Substitutions at the interface between a nanobody and an antibiotic biosynthesis monooxygenase

The target is an antibiotic biosynthesis monooxygenase from Gammaproteobacteria, possibly one domain of a longer protein, and the binder is a nanobody. Every structure and every verdict on binding below is computed; none is measured. Residues are numbered sequentially along each chain as shown.

Target sequence: MSYQLIVQFKVKDGKADQFVEIMQNAKSRIAEAPGCQGVEVLLSADNPNKVVLSEVWETTELHDQYAAKMRESGSMDQMATFLDGMPESEIFEIK
Starting nanobody, the first reference: DVQLQASGGGSVQAGGSLRLSCVASQNIVSFISMGWYRQVPGSQRERVALIWYGVPWYAGSVEGRFTISRDNAKNSIYLQMNNLKPEDSAVYYCRALYHRTYWGQGTQVTVSS

Predicted starting complex, target first:
């Protein structure tokens, strides 16, 4: 069953441009992962420090495989240095 | 479905320590996040600490006093709570985000002056 993961990031003041660039590189890699049906990087029109990553996955199993690789890569530690708080994540069923 | 079992709550004097545990009914390696929320009666649940894609995050009010950790072999996370204050008194809930949100039963933490 397809599902959508939404991640909201609060970026440190002055870091949004760099963070968006990092997210665009991540978007390219996510888009090539088996089972990814879509990925977008969104910047809030009203809050320059709010960035959203939207991922659509064909199955939960394929997303699980990608997520496991991401945890082992260590790339999340580097990304965290740009953030001003806990990321918020939520999963949605696509109807 | 994922079931989460929290434990380790109790009563302690201010300045004391407690360690909370949360055991999942399955392997937690693929969970997007897993962590702790707390709720005081009449308030909404607030985030305390979580591990998000393997990176620990803390609310500002607990940073430096609380430490979250994960043991994948035991399908568990832990919250070491040091230098406890009366304002830390709450029901603590374990939460996991996997294919959807899962909540554990609460465990009461009471910190006396």
């Amino acid at each position: 069953m397809s599902y959508q993961l939404i991640v909201q990031f609060k970026v440190k003041d002055g870091k949004a441009d760099q963070f968006v660039e990092i997210m665009q590189n991540a978007k390219s890699r996510i888009a090539e992962a088996p089972g990814c049906q879509g990925v977008e990087v969104l910047l809030s029109a009203d809050n320059p420090n709010k960035v959203v990553l939207s991922e659509v996955w064909e199955t939960t199993e394929l997303h699980d495989q990608y997520a496991a690789k991401m945890r082992e890569s260590g790339s999340m530690d580097q990304m965290a240095t740009f953030l001003d708080g806990m990321p918020e994540s939520e999963i949605f069923e696509i109807k | 479905d994922v079931q989460l079992q929290a434990s380790g709550g109790g009563s302690v004097q201010a300045g004391g320590s407690l360690r909370l545990s949360c055991v999942a009914s399955q392997n937690i390696v693929s969970f997007i996040s897993m962590g702790w929320y707390r709720q005081v009666p009449g308030s909404q649940r607030e985030r305390v600490a979580l591990i998000w894609y393997g990176v620990p995050w803390y609310a500002g009010s607990v940073e430096g006093r609380f430490t979250i950790s994960r043991d994948n072999a035991k399908n568990s996370i832990y919250l070491q709570m040091n230098n406890l204050k009366p304002e830390d008194s709450a029901v603590y809930y374990c939460r996991a985000l996997y294919h959807r949100t899962y909540w554990g039963q609460g465990t009461q933490v009471t910190v006396s002056s």

If you make p.Phe31Ser in this binder, predicted binding to the target goes down sharply, so the reference stays as it is. Phe31 sits in CDR1, where its backbone hydrogen-bonds to the target's Arg71. The variant yields no reliable placement on the target. Serine has a backbone too, so the listed contact does not explain the loss; the missing aromatic bulk may matter to the loop itself.

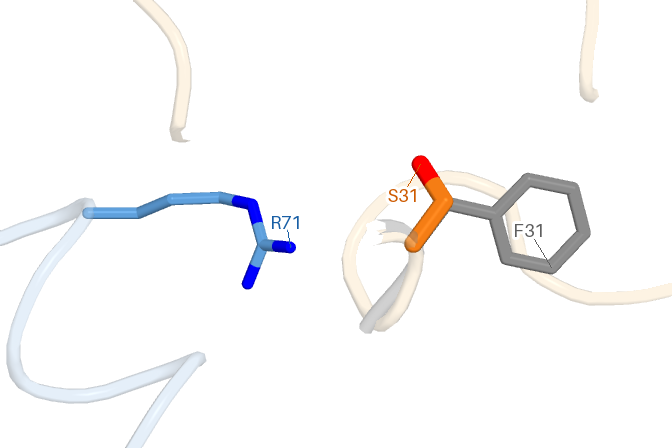
p.Phe31Ser laid onto the earlier design's pose, with the old side chain in gray, the new one in orange and the target's Arg71 in blue. Here and below, any dashes link polar atoms that lie close in one sampled model; a bond that most other predictions lack is treated as absent in the text.

Carrying p.Ser30Trp, p.Phe31Asp and p.Val55Leu together, the binder is predicted to attach to the target far less firmly, and the reference is kept. In CDR1, Ser30 rests against the target's Asp64, and the backbones of Ser30 and Phe31 both hydrogen-bond to Arg71. In CDR2, Val55 lies against Met76 and Asp77. The modelled complex is too uncertain to show new contacts. Tryptophan is much bulkier than serine and may not fit beside Asp64, but the three substitutions cannot be judged separately.

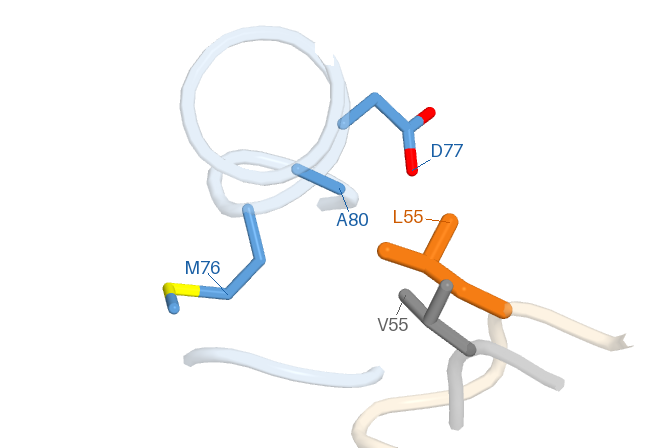
p.Val55Leu in CDR2, with the target's Met76, Asp77 and Ala80.

Consequence of p.His99Ser: greatly weakened binding, as modelled, and no change of reference. His99, in CDR3, touches the target's Thr60 and hydrogen-bonds to Asp64, both on a helix. With serine, the prediction no longer gives a dependable interface. Serine is smaller and has no ring, so it probably cannot replace both contacts.

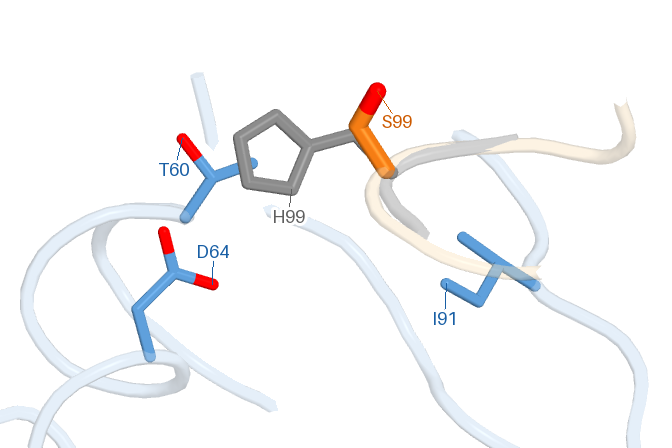
p.His99Ser laid onto the earlier design's pose, with the target's Thr60, Asp64 and Ile91.

The p.Ile32Leu, p.Gly54Tyr, p.Tyr58Met mutant should, by prediction, bind the target much less avidly than the reference, which therefore stands. Ile32 in CDR1 fills a largely hydrophobic spot beside the target's Leu5, His63 and Ile91. In CDR2, Gly54 lies near Arg71 and Tyr58 near Met86, each making only marginal contact. No trustworthy arrangement emerges for the variant. The large side chain replacing Gly54 may crowd the interface, though any of the three changes could be responsible.

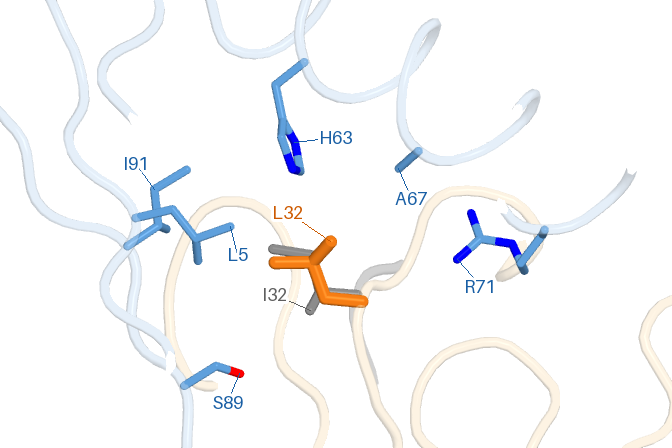
p.Ile32Leu in CDR1, with the target's Leu5, His63, Ala67, Arg71, Ser89 and Ile91.

For the p.Trp57Phe variant, the interface with the target is predicted to bind far better, and this variant becomes the reference. Trp57, in CDR2, covers Ala80, Leu83, Gly85, Met86 and Pro87 of the target. Phe57 still covers all of these except Gly85, while the backbone hydrogen bond from the binder's Ser30 to Arg71 disappears. The contacts alone do not predict a gain. Perhaps the smaller aromatic ring fits this mostly hydrophobic patch more comfortably.

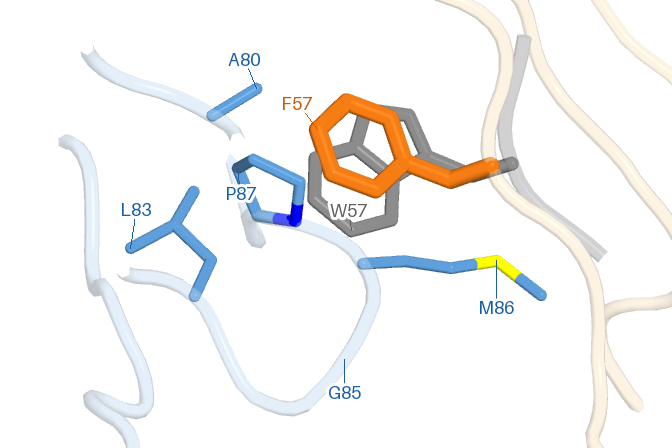
p.Trp57Phe in CDR2, with the target's Ala80, Leu83, Gly85, Met86 and Pro87.

If you make p.Ile28Trp, p.His99Met and p.Arg100Tyr together in this binder, predicted binding to the target goes down markedly, and the reference is retained. Residue 28 has no steady target contact before or after. His99 gives up Thr60 and its hydrogen bond to Asp64, and Met99 instead lies against the target's Tyr3 and Glu93. Arg100 loses a marginal contact with Ile91, which the binder's Leu97 also stops touching. Methionine cannot replace histidine's polar link to Asp64, a plausible part of the loss, but the changes are not isolated.

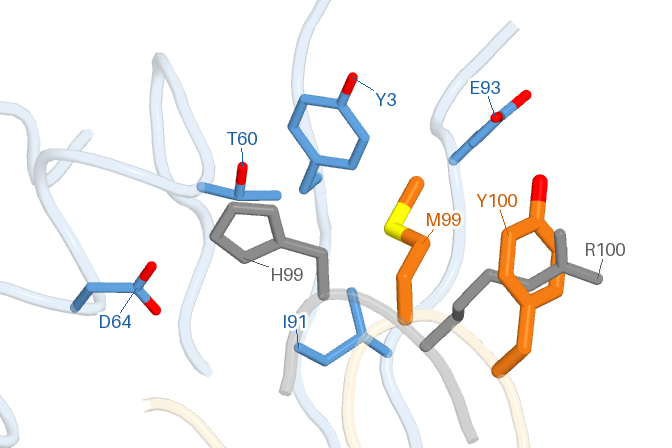
p.His99Met and p.Arg100Tyr in CDR3, with the target's Tyr3, Thr60, Asp64, Ile91 and Glu93.

Carrying p.Tyr98Arg, the binder is predicted to attach to the target with about equal firmness, and the substitution is not carried forward. Tyr98, in CDR3, touches Asp64 of the target and hydrogen-bonds to it. Arg98 forms a salt bridge with the same residue, as opposite charges should, but the binder's His99 loses its own hydrogen bond there. The gain and the loss may roughly cancel.

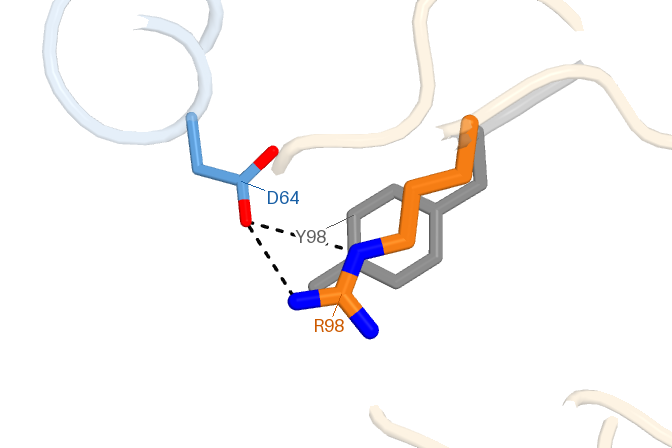
p.Tyr98Arg in CDR3, with the target's Asp64.

Consequence of p.Tyr53His: strengthened binding, by prediction, and a new reference. Tyr53, in CDR2, hydrogen-bonds to the target's His63 and lies against Ala67 and Met76. His53 turns to Arg71 instead, hydrogen-bonding to it and touching it, and keeps Met76. The binder's Arg70 is also no longer close to Arg71, where two like charges had faced each other. Relief of that repulsion, along with the new polar contact, may account for the gain.

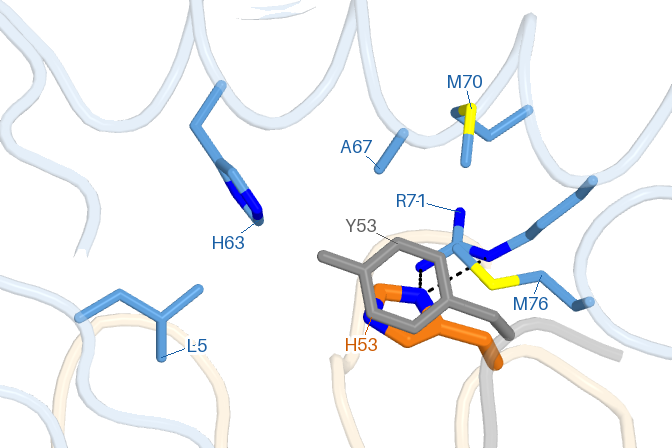
p.Tyr53His in CDR2, with the target's Leu5, His63, Ala67, Met70, Arg71 and Met76.

The p.His53Asp mutant should, as modelled, bind the target far less avidly than the reference, which is unchanged. His53 supplies the hydrogen bond to Arg71 and the contact with Met76. With aspartate, no dependable complex is predicted. An acid beside the target's arginine looks favorable on charge alone, so simple electrostatics does not explain this result.

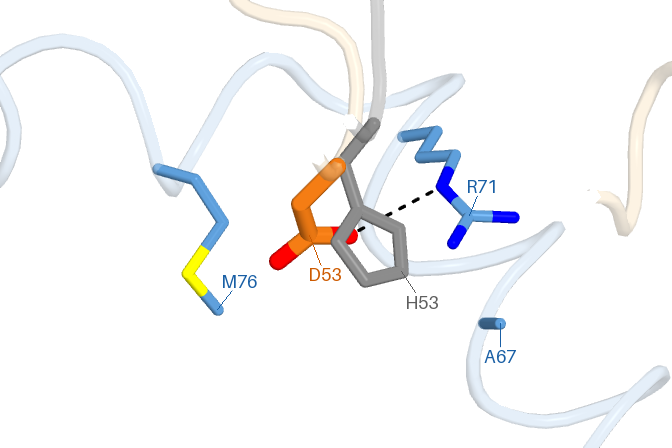
p.His53Asp in CDR2, with the target's Ala67, Arg71 and Met76.

For the p.Val29Ser variant, the interface with the target is predicted to bind about as well as before, and the reference stays. Val29, in CDR1, only grazes the target's Arg71. In the variant, the backbone of Ser29 hydrogen-bonds to Arg71, yet this brings no clear benefit. The side chain appears to face away from the target, which would explain why its identity matters little.

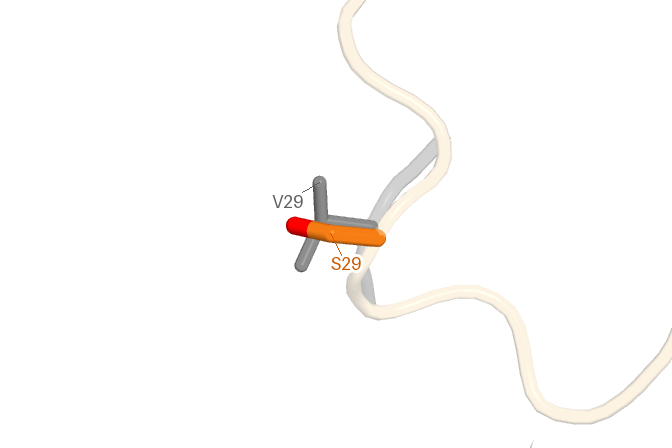
p.Val29Ser in CDR1, with no target residue close enough to be drawn.

If you make p.Val29Tyr in this binder, predicted binding to the target stays put, and so does the reference. Tyrosine is far larger than valine, but again the only firm contact is a backbone hydrogen bond to the target's Arg71. The side chain seems to have room without finding anything on the target to hold.

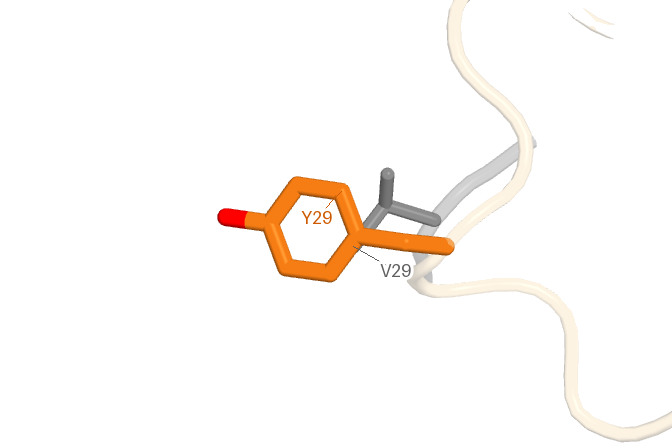
p.Val29Tyr in CDR1, with no target residue close enough to be drawn.

Carrying p.His99Tyr, the binder is predicted to attach to the target much less firmly, and the reference is kept. In the current reference, His99 rests against the target's Thr60, and Tyr99 does the same. The listed contacts therefore do not explain the loss. Tyrosine's greater size may be a poor fit here, but that is only a guess.

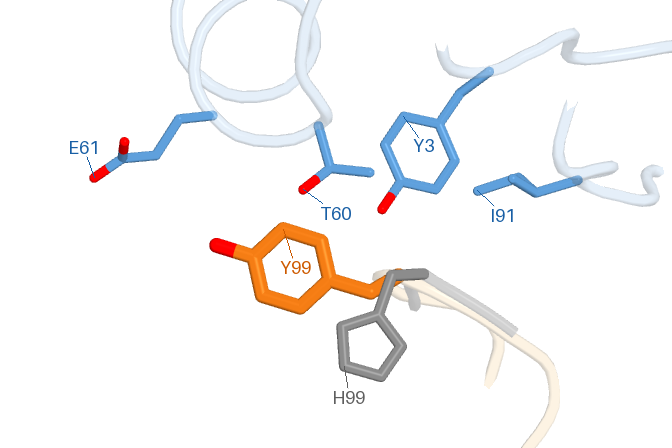
p.His99Tyr in CDR3, with the target's Tyr3, Thr60, Glu61 and Ile91.

Consequence of p.Ser30Arg, p.Tyr98Arg and p.His99Lys together: preserved binding, by prediction, with no change of reference. Residue 30 has only light contact with Asp64 and Arg71 of the target, before and after. Arg98 again forms a salt bridge with Asp64. Lys99 keeps only a weak hold on Thr60, and the binder's Ile32 no longer touches Leu5. The new ionic contact may be offset by these losses.

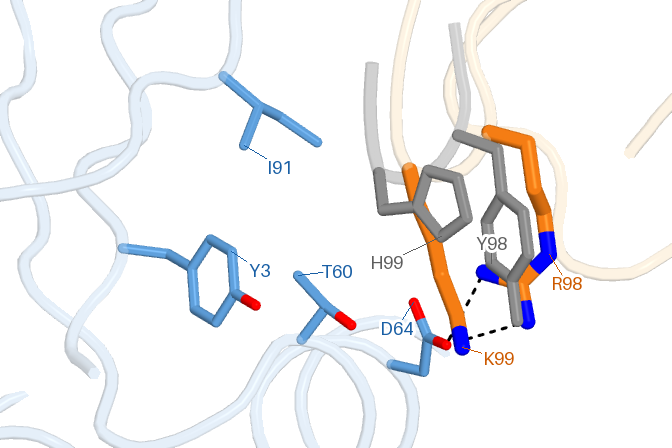
p.Tyr98Arg and p.His99Lys in CDR3, with the target's Tyr3, Thr60, Asp64 and Ile91.

The p.His53Val mutant should, by prediction, bind the target far less avidly than the reference, which remains in place. Val53 still touches Arg71 and Met76, but it cannot hydrogen-bond through its side chain, so the link to Arg71 is gone. The binder's Arg70 also returns to the neighborhood of Arg71. Losing the polar contact while like charges approach again is a reasonable explanation, even though the binder's Tyr98 gains contact with Asp64.

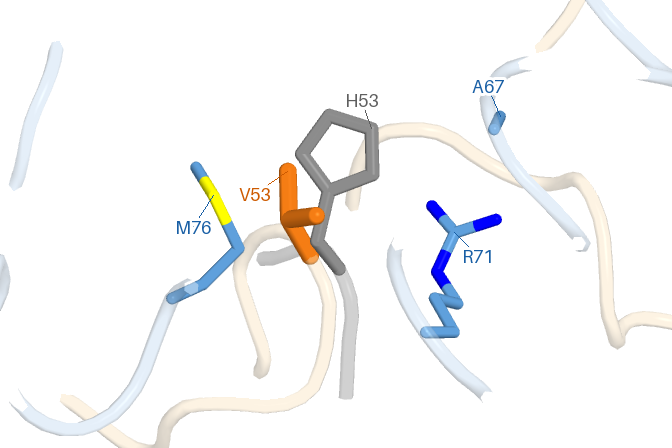
p.His53Val in CDR2, with the target's Ala67, Arg71 and Met76.

For the p.Tyr58Trp, p.Tyr98Arg, p.His99Asn variant, the interface with the target is predicted to bind better, and the variant becomes the reference. Trp58 brushes Met86 much as Tyr58 does. Arg98 forms the salt bridge with Asp64, and Asn99 keeps the contact with Thr60. Elsewhere in the binder, the side chain of Arg95 gains a hydrogen bond to the backbone of the target's Ser89, while Ile32 loses Leu5. The added polar contacts may help, but the credit cannot be divided among the three substitutions.

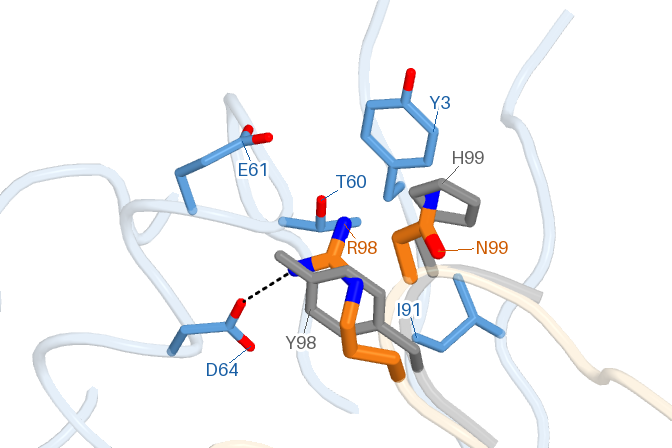
p.Tyr98Arg and p.His99Asn in CDR3, with the target's Tyr3, Thr60, Glu61, Asp64 and Ile91.

If you make p.Leu97His in this binder, predicted binding to the target goes down steeply, and the reference stands. Leu97, in CDR3, lies against Ser89 and Ile91 on a strand of the target. The variant gives no reliable interface. Histidine is more polar than leucine and probably suits the hydrophobic side chain of Ile91 less well.

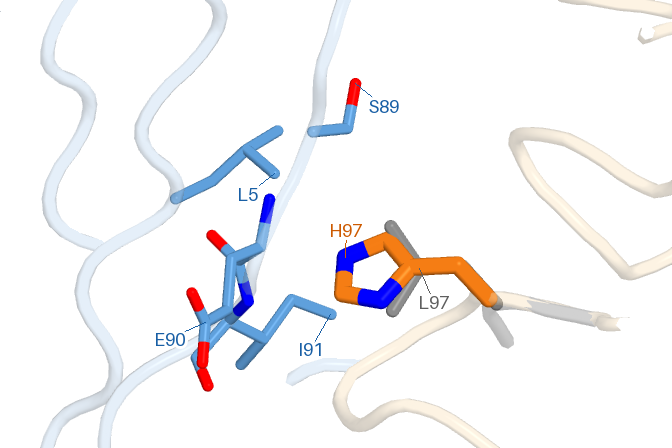
p.Leu97His laid onto the earlier design's pose, with the target's Leu5, Ser89, Glu90 and Ile91.

The best design is therefore the last reference, which carries p.Trp57Phe, p.Tyr53His, p.Tyr58Trp, p.Tyr98Arg and p.His99Asn. It is predicted to bind far better than the starting nanobody.

Final nanobody: DVQLQASGGGSVQAGGSLRLSCVASQNIVSFISMGWYRQVPGSQRERVALIWHGVPFWAGSVEGRFTISRDNAKNSIYLQMNNLKPEDSAVYYCRALRNRTYWGQGTQVTVSS

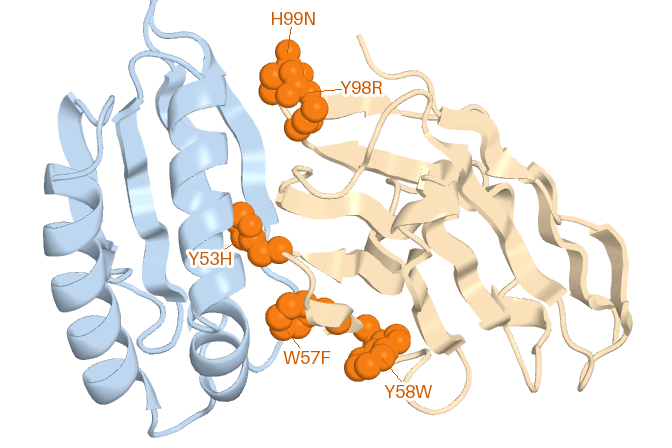
The whole final complex, with the target in pale blue, the binder in pale orange, and the side chains that differ from the start as orange spheres.

What the predictions favor on this target is a hydrophobic core edged with well-placed polar contacts. In CDR2, position 57 favors phenylalanine over tryptophan against Ala80, Leu83, Met86 and Pro87. Position 53 favors histidine, which reaches Arg71 and Met76; tyrosine is predicted to be weaker, and valine and aspartate far weaker. Trp52, Leu50 and the framework residue Arg47 also hold the modelled interface, though no variant tests them.

In CDR3, position 97 favors leucine beside Ile91, and histidine is best avoided. Arginine at position 98 pairs with Asp64, but alone it brings no clear gain. Position 99 is sensitive: serine and tyrosine are each predicted to be much worse than histidine, and methionine appears in a losing combination. Asparagine and lysine are seen only alongside Arg98, asparagine in a better variant and lysine in an equal one.

In CDR1, phenylalanine is the safer choice at position 31, and the isoleucine at 32 is worth keeping, although its replacement was never tested alone. Position 29 tolerates serine or tyrosine. Across the site, the predictions advise against giving up the polar contact with Arg71, bringing another positive charge close to it, or assuming that a preserved contact means preserved binding.